The target was a DSBA-like thioredoxin domain-containing protein from Actinomycetes.

Target sequence: MPAPGPRTAADIMRVEFVFDFPCVWSYFTFHRLQHSLARYRAAGGTAELIFRPFQLAPEASGTGEPKRDVLRRSFGDDTDDAIAGIESLAEADGLQFRHTNAVWSNTFDAHRLTHLAQAQGHGERIVERLFRAHHTDELNIADPAVLRRLAEATGVRWQIVRDATVRAELRSVQREGLRSIPALRFDGGEWVIGAQSEMALHAALTGITGSAA

Starting nanobody, numbered sequentially like the target: QVQLVESGGGLVQAGGSLTLSCVASGRTENIAVIGWFRQAPGKEREFVAAIFLTLNITNYADSVKGRFTISRDDAKNTVYLQMNSLKPEETAVYYCAASFDWFSPGIPERFAYWGQGTQVTVSS

The two are predicted to dock like this:
């Protein structure tokens, strides 16, 4: 009996996700996307989520600073109200944010770990863990010890990924001309920019499958 | 995927008032920030005011605090800029812009969509 033919690219929904870890709307979109993908896969769908890096603050330090101080640059005297509002939005989405003591730091190495994990089939797992590390666990995701620990906890084999590889991925995203994150692209279609509802994400996975923009 | 249209500009005497409107259409439910910027001839585009839509928090440039007020009418997908006690140096093209994240709303490069602008001229 001949072996079954290989699966074609048309059988797999490919979802590109352009994001950064400190971005609240990136995390909300990722969280909702995980729910939509779980439904899609349970119904027999096959999908690959492709993580592409963006840095909101490429000049941020590796040692970090309190996220509250960074948010004060945007919200001024309303910073505590903004933090409370953001935490309330997260709670409504089933997430527990702890932003008062969160560490704002350079995300280059977190994106490096995402690249490594993605190559081993652990992209979704490591990205969830890195989001939670920043938004909930008050961990510095620029800290090599933190990154090593999260890799081990998620089954990622530690390997060298050169700076040039991560920089090339960042430049590739810059060439798309995206000015705002999160951004999603389903099967190479048009970019969908901004946070998406779970209903919109599910519709994109199921209702437009096989259409080219 | 979002279109923004400003209106309400014109000629006004110093000390007068104008209200600008920014009507959003398209996929507006995902907009996190609507900002107002202005650009005088030969100058860079500068921040005027912003509204953080989901949080309903407003922020103003120091030069306009107490004189300008940003407000919204969600039924019309419209954000307003009420400008009182206008000064001749506030003559500029005024733009509204939309961003999908909350970091650094005073930085024009973070805004994905822009209106075409409306001219405000303040005469003595």
């Amino acid at each position: 009996m001949p072996a079954p033919g290989p699966r074609t690219a048309a059988d797999i929904m490919r979802v590109e996700f352009v994001f950064d870890f400190p971005c609240v709307w990136s995390y909300f979109t990722f969280h909702r996307l995980q729910h939509s993908l779980a439904r899609y896969r349970a119904a027999g769908g096959t999908a690959e989520l492709i993580f592409r890096p963006f840095q909101l603050a490429p000049e941020a330090s590796g040692t970090g600073e309190p996220k509250r101080d960074v948010l004060r640059r945007s919200f001024g005297d309303d910073t505590d109200d903004a933090i409370a509002g953001i935490e309330s939005l997260a709670e409504a989405d089933g997430l527990q944010f702890r932003h008062t003591n969160a560490v704002w730091s350079n995300t280059f190495d977190a994106h490096r770990l995402t690249h490594l994990a993605q190559a081993q089939g652990h992209g979704e797992r490591i990205v969830e863990r890195l989001f939670r590390a920043h938004h909930t666990d008050e961990l510095n995701i620029a800290d090599p010890a933190v990154l090593r620990r999260l890799a081990e906890a998620t089954g990622v084999r530690w390997q060298i990924v050169r700076d040039a590889t991560v920089r090339a991925e960042l430049r590739s995203v810059q060439r798309e001309g995206l000015r705002s994150i999160p951004a999603l692209r389903f099967d190479g279609g048009e970019w969908v920019i901004g946070a998406q509802s779970e209903m919109a994400l599910h519709a994109a996975l199921t209702g437009i499958t096989g259409s080219a923009a | 995927q979002v279109q923004l249209v400003e209106s309400g500009g014109g000629l006004v005497q110093a000390g007068g008032s104008l209200t600008l409107s920014c009507v959003a259409s398209g996929r507006t439910e995902n907009i996190a920030v609507i900002g107002w910027f202005r650009q005088a001839p030969g100058k860079e585009r500068e921040f005027v005011a912003a509204i953080f839509l989901t949080l309903n928090i407003t922020n103003y440039a120091d030069s306009v605090k107490g004189r300008f007020t940003i407000s919204r009418d969600d039924a019309k997908n419209t954000v307003y800029l009420q400008m009182n006690s206008l000064k001749p140096e506030e003559t500029a093209v005024y733009y509204c812009a939309a961003s999908f994240d909350w970091f650094s709303p005073g930085i024009p490069e973070r805004f994905a969509y822009w209106g075409q602008g409306t001219q405000v001229t303040v005469s003595s």

Nothing here was tested at the bench: every structure and every change in binding was a computed prediction.

## Mutant 1: N59P

N59P was inferior by the score to the starting nanobody, our first reference. In CDR2, N59 had hydrogen-bonded to the backbone of target S74. Proline, which has no hydrogen to donate, rested against target F75 instead. Nearby, binder L55 traded target F75 and A82 for L89. The lost bond and this shift probably outweighed a new salt bridge from binder K65 to target D77.

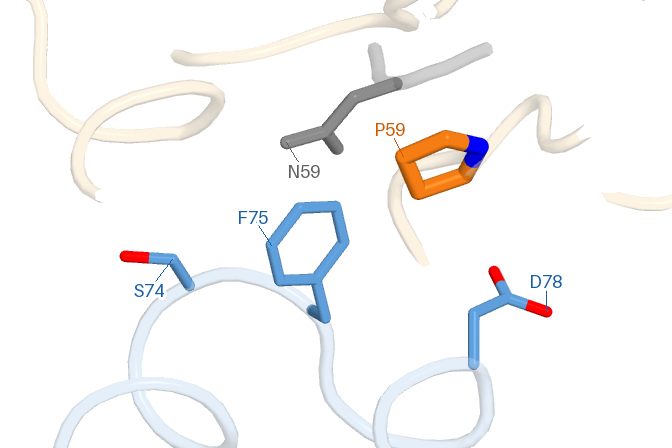
N59P near target S74, F75 and D78, with the old side chain in gray, the new one in orange and target residues in blue. Only one of the repeated predictions is pictured each time, with dashes for its possible hydrogen bonds; some don't hold up in repeat predictions, and the text doesn't count them.

## Mutant 2: N30V/F100M/W102I

The score also placed N30V/F100M/W102I below the reference. In CDR1, valine lost the hydrogen bond from N30 to the backbone of target A195 and only grazed that loop. In CDR3, M100 still lay against target S180, I193 and G194 but lacked the backbone bond to S180, while I102 kept target W25, F75 and I86 and fell short of L89. Each mutation gave something up, so we could not single one out.

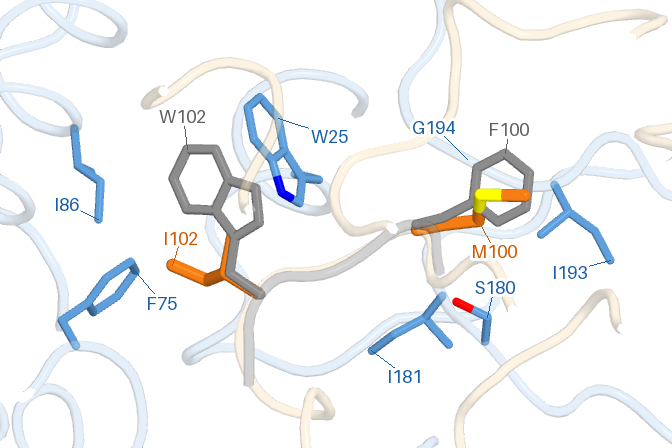
W102I and F100M with target W25, F75, I86, S180, I193 and G194.

## Mutant 3: S104A

S104A left the score essentially unchanged, and the reference stayed. The backbone of binder S104, in CDR3, had hydrogen-bonded to target S74, whereas alanine hardly met that residue. The bond from binder D101 to target S180 disappeared too. Apparently neither bond, nor the serine hydroxyl, was essential.

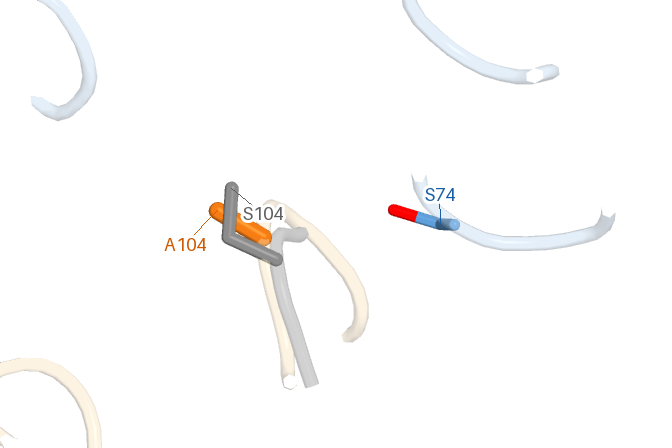
S104A beside target S74.

## Mutant 4: L55V/F100L/A112G

L55V/F100L/A112G proved far inferior by the score. In the reference, L55 in CDR2 had touched target F75, A82 and G85. In CDR3, F100 had covered target S180, I193 and G194, and A112 had just brushed S180. The mutant could not be placed reliably on the target, leaving no new contacts to interpret. Shrinking two hydrophobic side chains while loosening CDR3 with glycine was a plausible cause, but only a guess.

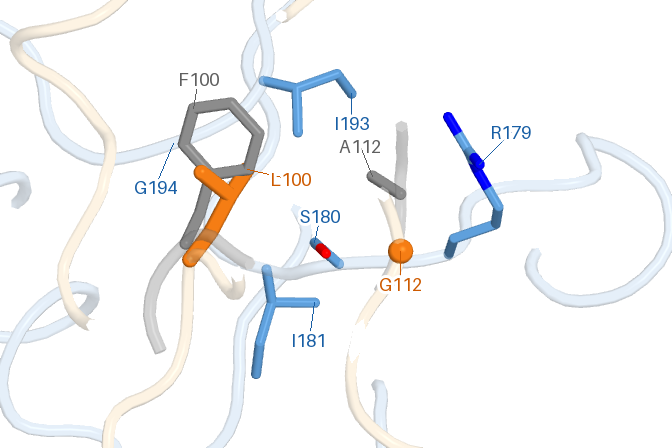
F100L and A112G near target R179, S180, I181, I193 and G194.

## Mutant 5: F103D

With F103D, the score showed another large setback. The phenylalanine in CDR3 had leaned on target L56 and W104. Aspartate kept L56 and made a backbone hydrogen bond to target S74, but lost the tryptophan. The likely trouble was a short, charged side chain, costly to strip of water, where an aromatic ring had covered a hydrophobic surface.

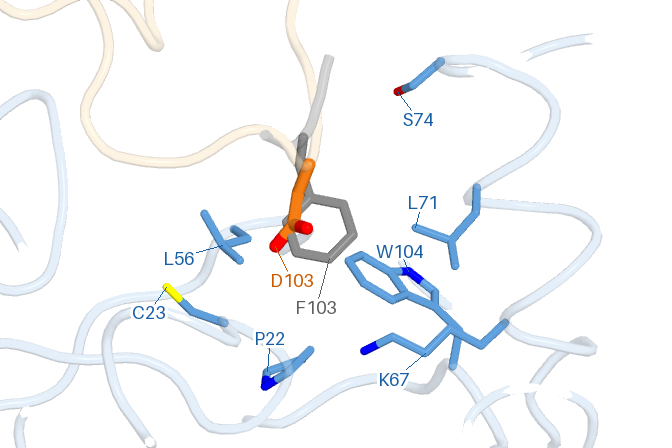
F103D among target P22, L56, L71, S74 and W104.

## Mutant 6: A32Y

A32Y came out inferior by the score. The small CDR1 alanine had sat against target W25, and tyrosine kept that contact while reaching target A195. Meanwhile, binder F100 and D101 both lost their hydrogen bonds to target S180. The ring may have crowded the neighbouring CDR3, although those bonds alone were a weak explanation, since mutant 3 had shed one harmlessly.

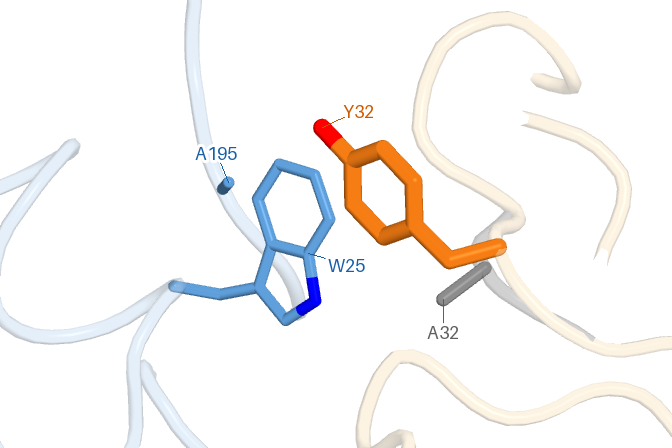
A32Y with target W25 and A195.

## Mutant 7: N30R

By the score, N30R was far inferior to the reference. Like asparagine, arginine touched target G194 and A195 and hydrogen-bonded to the A195 backbone, and it added a contact with target Q196. Only the dispensable bond from binder D101 to target S180 went missing. The contacts did not account for so large a drop; perhaps a long, charged side chain fitted poorly against this loop.

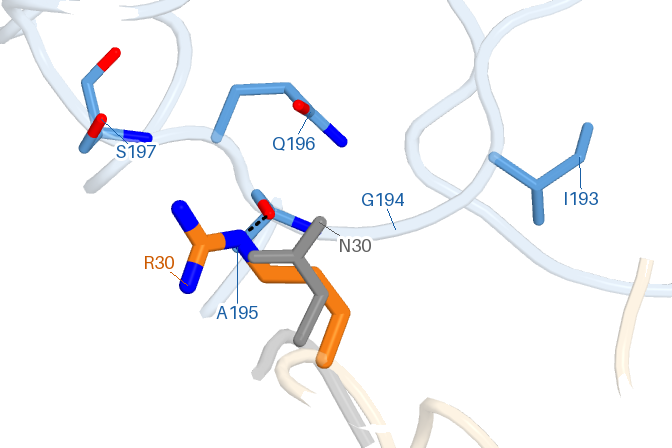
N30R beside the target stretch from I193 to S197.

## Mutant 8: S104L

S104L was level with the reference by the score and was not kept. Leucine preserved the backbone hydrogen bond to target S74 and added contact with target R73, while binder D101 again let go of target S180. With serine, alanine and leucine all faring alike, binder position 104 seemed to care little about the size of its side chain.

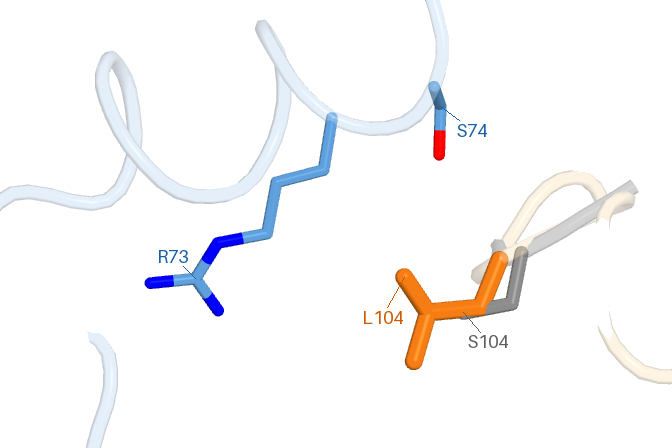
S104L next to target R73 and S74.

## Mutant 9: R110V

The score judged R110V inferior. This CDR3 arginine had lain against target L56 and hydrogen-bonded to its backbone. Valine, short and nonpolar, did neither and merely skimmed target R179. In CDR2, L55 also lost target A82 and I57 lost target D78. The arginine's reach may have helped to seat the whole nanobody.

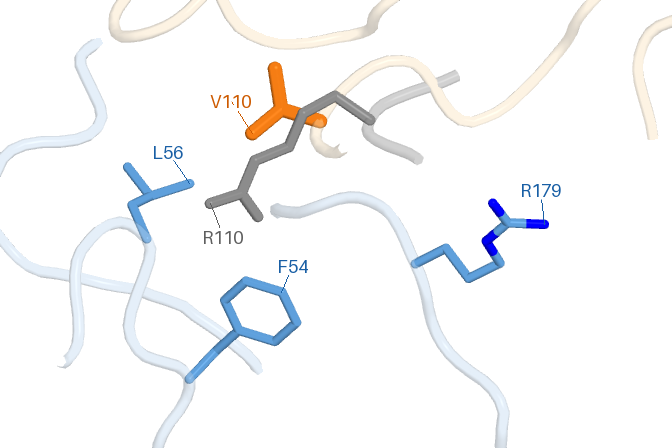
R110V with target F54, L56 and R179.

## Mutant 10: W102F

W102F made no appreciable difference to the score, so tryptophan stayed. It had occupied a hydrophobic patch formed by target W25, F75, I86 and L89. Phenylalanine held the first three, missed L89 and gained a backbone hydrogen bond to target S74. A smaller aromatic ring thus appeared sufficient, and the indole itself was not required.

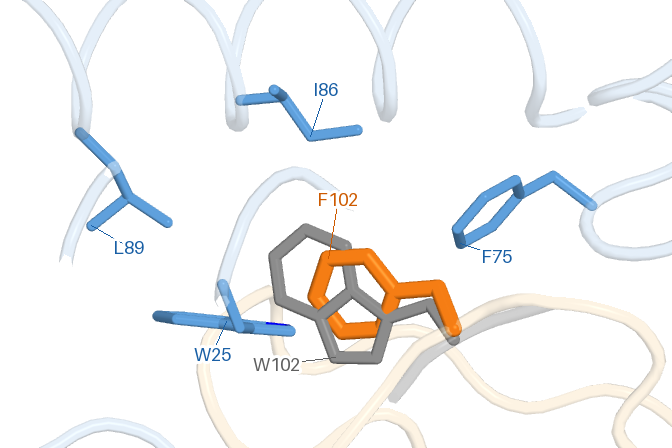
W102F against target W25, F75, I86 and L89.

## Mutant 11: N30S/T54E/I57H

N30S/T54E/I57H was superior by the score and became the reference. Serine at 30 retained the hydrogen bond to the backbone of target A195 and added one to Q196. In CDR2, E54 kept threonine's contact with target W25 but gave up L89. H57 touched target D78 and A82, as isoleucine had, and also lay against F75 and hydrogen-bonded to its backbone.

Elsewhere, binder N59 gained contact with target F75, and framework residue K65 formed a salt bridge with target D77. Better polar pairing around the hydrophobic patch probably helped, though the credit belonged to the three mutations jointly.

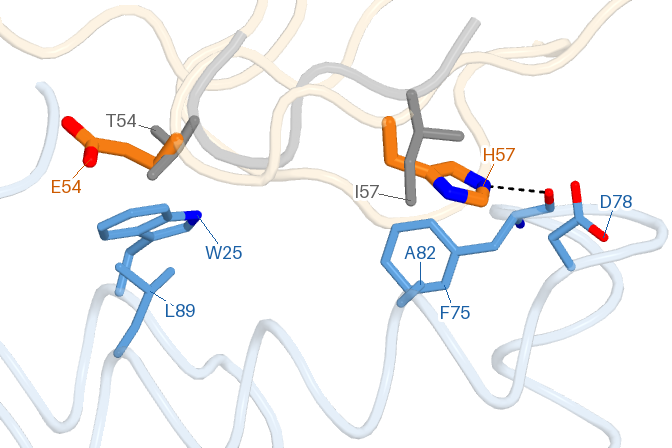
I57H and T54E near target W25, F75, D78, A82 and L89.

## Mutant 12: S30A/E54L/S104G

Against this new reference, S30A/E54L/S104G was far inferior by the score. Without a hydroxyl, A30 still touched target G194 but lost the bonds to A195 and Q196. L54 added target L89 to W25, while G104 lost the backbone bond to target S74. Binder H57 also lost its bond to target F75, and binder K65 its salt bridge. The extra hydrophobic contact seemingly could not make up for these polar losses, or for any flexibility that glycine brought to CDR3.

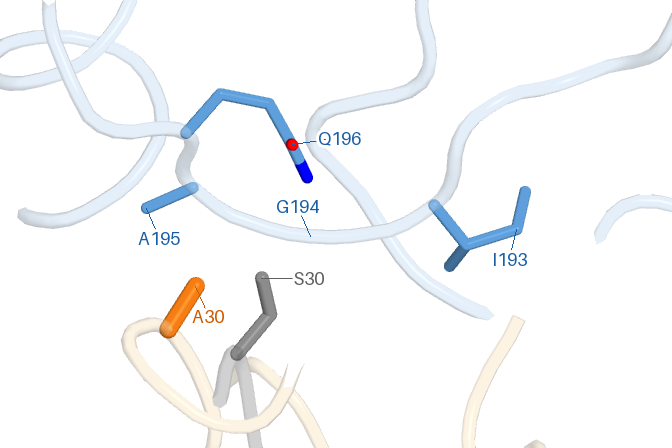
S30A beside target I193, G194, A195 and Q196.

## Mutant 13: E54H/L55P/P105L

E54H/L55P/P105L likewise fell far below the reference by the score. Binder position 54 moved from target W25 to L89. L55 had by now spanned target F75, G85, I86 and L89, and proline kept only I86. In CDR3, L105 touched target S74 just as proline had. Binder S30 and H57 lost their hydrogen bonds as well. Adding one proline and removing another may have reshaped both loops, but no mutation was tested alone.

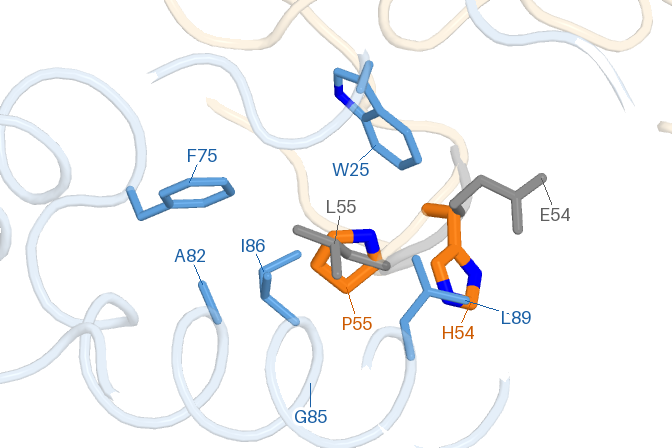
L55P and E54H with target W25, F75, A82, G85, I86 and L89.

## Mutant 14: W102D

The score rated W102D far inferior. In this reference, the tryptophan had contacted target V24, W25, F75 and I86, with a backbone bond to S74. Aspartate kept only W25, to which it hydrogen-bonded, and binder H57 lost its F75 bond and A82 contact on the target. Since phenylalanine had been tolerated here, the likely problem was putting a small charged group where the patch needed a broad nonpolar one.

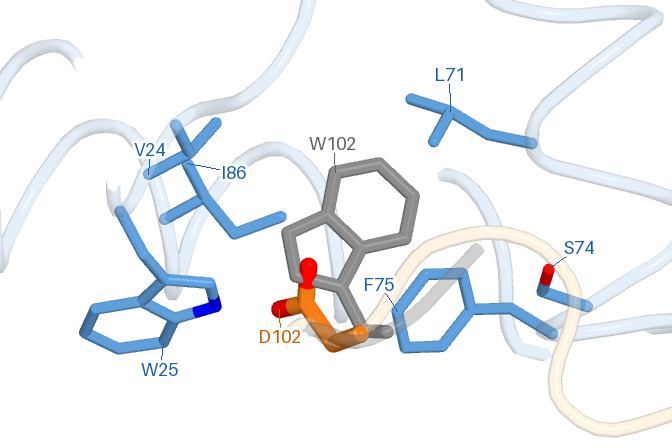
W102D amid target V24, W25, L71, S74, F75 and I86.

## Mutant 15: F52V

F52V, too, was inferior by the score, and by a wide margin. The CDR2 phenylalanine had rested on target S74 and F75, whereas valine scarcely reached F75. Its neighbours slipped as well: binder H57 lost its bond to target F75 and its contact with A82, and binder N59 came off F75. A new backbone bond from binder F103 to target S74 did not compensate. The ring probably supported this whole side of CDR2.

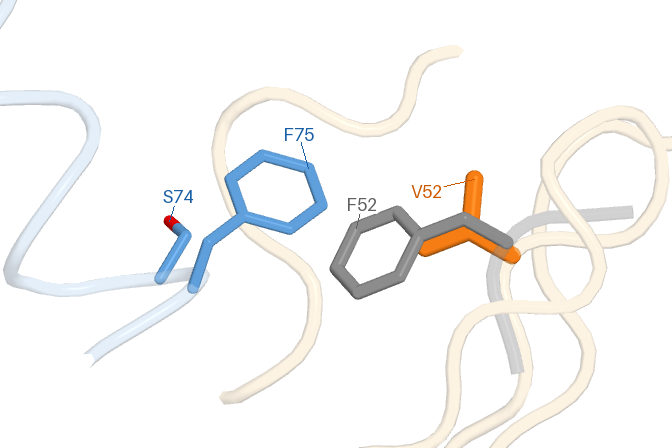
F52V facing target S74 and F75.

## Mutant 16: F103Y

F103Y was superior by the score and took over as the reference. Phenylalanine had touched target P22, L56 and W104. Tyrosine kept L56 and W104, left P22, and picked up target A57 and V70. No hydrogen bond appeared for the hydroxyl, so the gain may have come from a snugger fit. Unlike aspartate in mutant 5, tyrosine added polarity while preserving the ring.

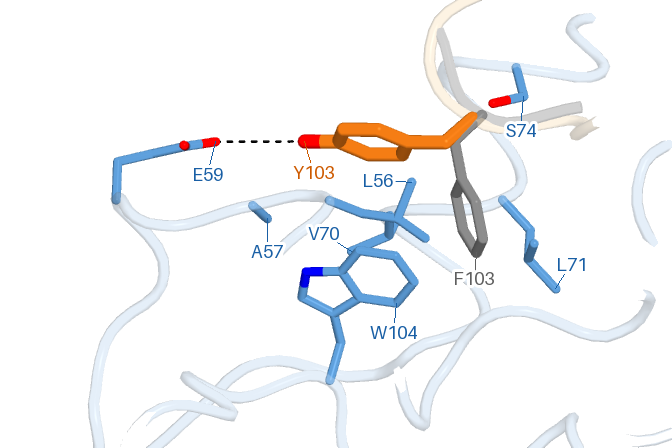
F103Y among target L56, A57, E59, V70 and W104.

## Mutant 17: S99L/F111Y

The score found S99L/F111Y superior, and it became the next reference. Both CDR3 positions had been marginal, with S99 just brushing target S180 and F111 just brushing target R179. L99 made no lasting contact with the target, while Y111 formed a hydrogen bond to R179 through the backbone. Since that bond was not the work of the new hydroxyl, the pair may have acted by adjusting the shape of CDR3. Their contributions could not be separated.

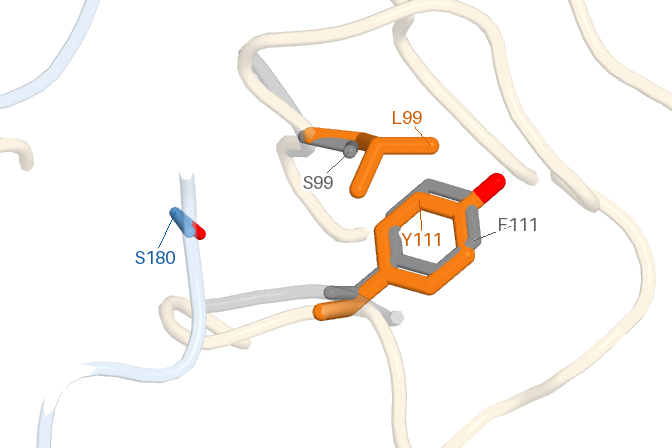
F111Y and S99L near target S180.

## Mutant 18: F52I

F52I was far inferior by the score and was dropped. Isoleucine held target F75 but lost S74. Binder H57 switched its hydrogen bond from the target's F75 backbone to D78, the salt bridge from binder K65 broke, and binder W102 lost its bond to target S74. New contacts from binder W102 to target L71 and from binder R110 to target L56 did not rescue it. Together with valine, this suggested that position 52 needed the flat ring, and that hydrophobicity alone was not enough.

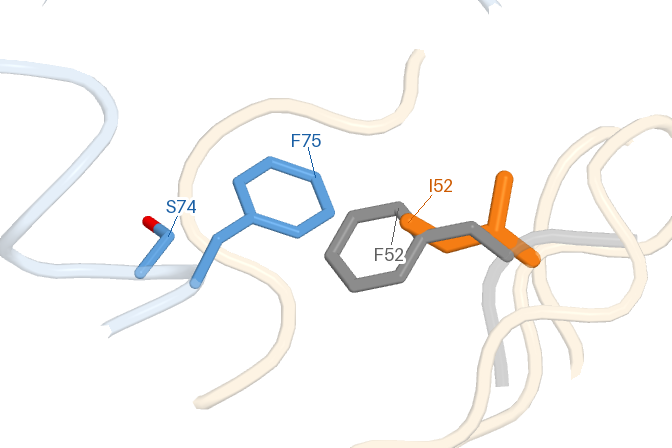
F52I beside target S74 and F75.

## The final design and its lessons

The best design was mutant 17, carrying N30S/T54E/I57H/S99L/F103Y/F111Y. It was far superior to the start by the score, and its interface was predicted with confidence.

Final sequence: QVQLVESGGGLVQAGGSLTLSCVASGRTESIAVIGWFRQAPGKEREFVAAIFLELNHTNYADSVKGRFTISRDDAKNTVYLQMNSLKPEETAVYYCAALFDWYSPGIPERYAYWGQGTQVTVSS

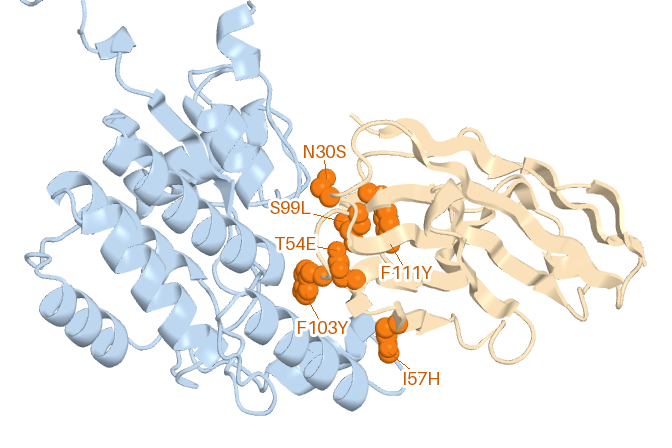
The whole final complex, with the target in pale blue, the nanobody in pale orange and side chains that differ from the start as orange spheres.

Above all, the predictions favored aromatic rings at three binder positions. Position 102 took tryptophan or phenylalanine against target W25, F75 and I86. Position 103 did best with tyrosine against target L56, A57, V70 and W104, and position 52 needed phenylalanine against target S74 and F75. Binder L55 extended the hydrophobic cover along target G85, I86 and L89, and binder F100 lay over target S180, I193 and G194, though neither was varied alone.

Around that core, the predictions favored polar groups that met the target's backbone: binder H57 at F75, N59 at S74, and a small hydrogen-bonding residue at 30 beside the I193 to Q196 loop. Binder K65 paired with target D77, and the end of CDR3 bonded to target R179. Position 32 did better small, position 110 did better as arginine, and position 104 accepted serine, alanine or leucine.

The changes to avoid, for predicted binding, were aspartate at 102 or 103, branched aliphatic residues at 52, arginine at 30, tyrosine at 32, proline at 59 and valine at 110. An extra contact was often no gain, especially when it came at the expense of the binder's hold around target S74 and F75.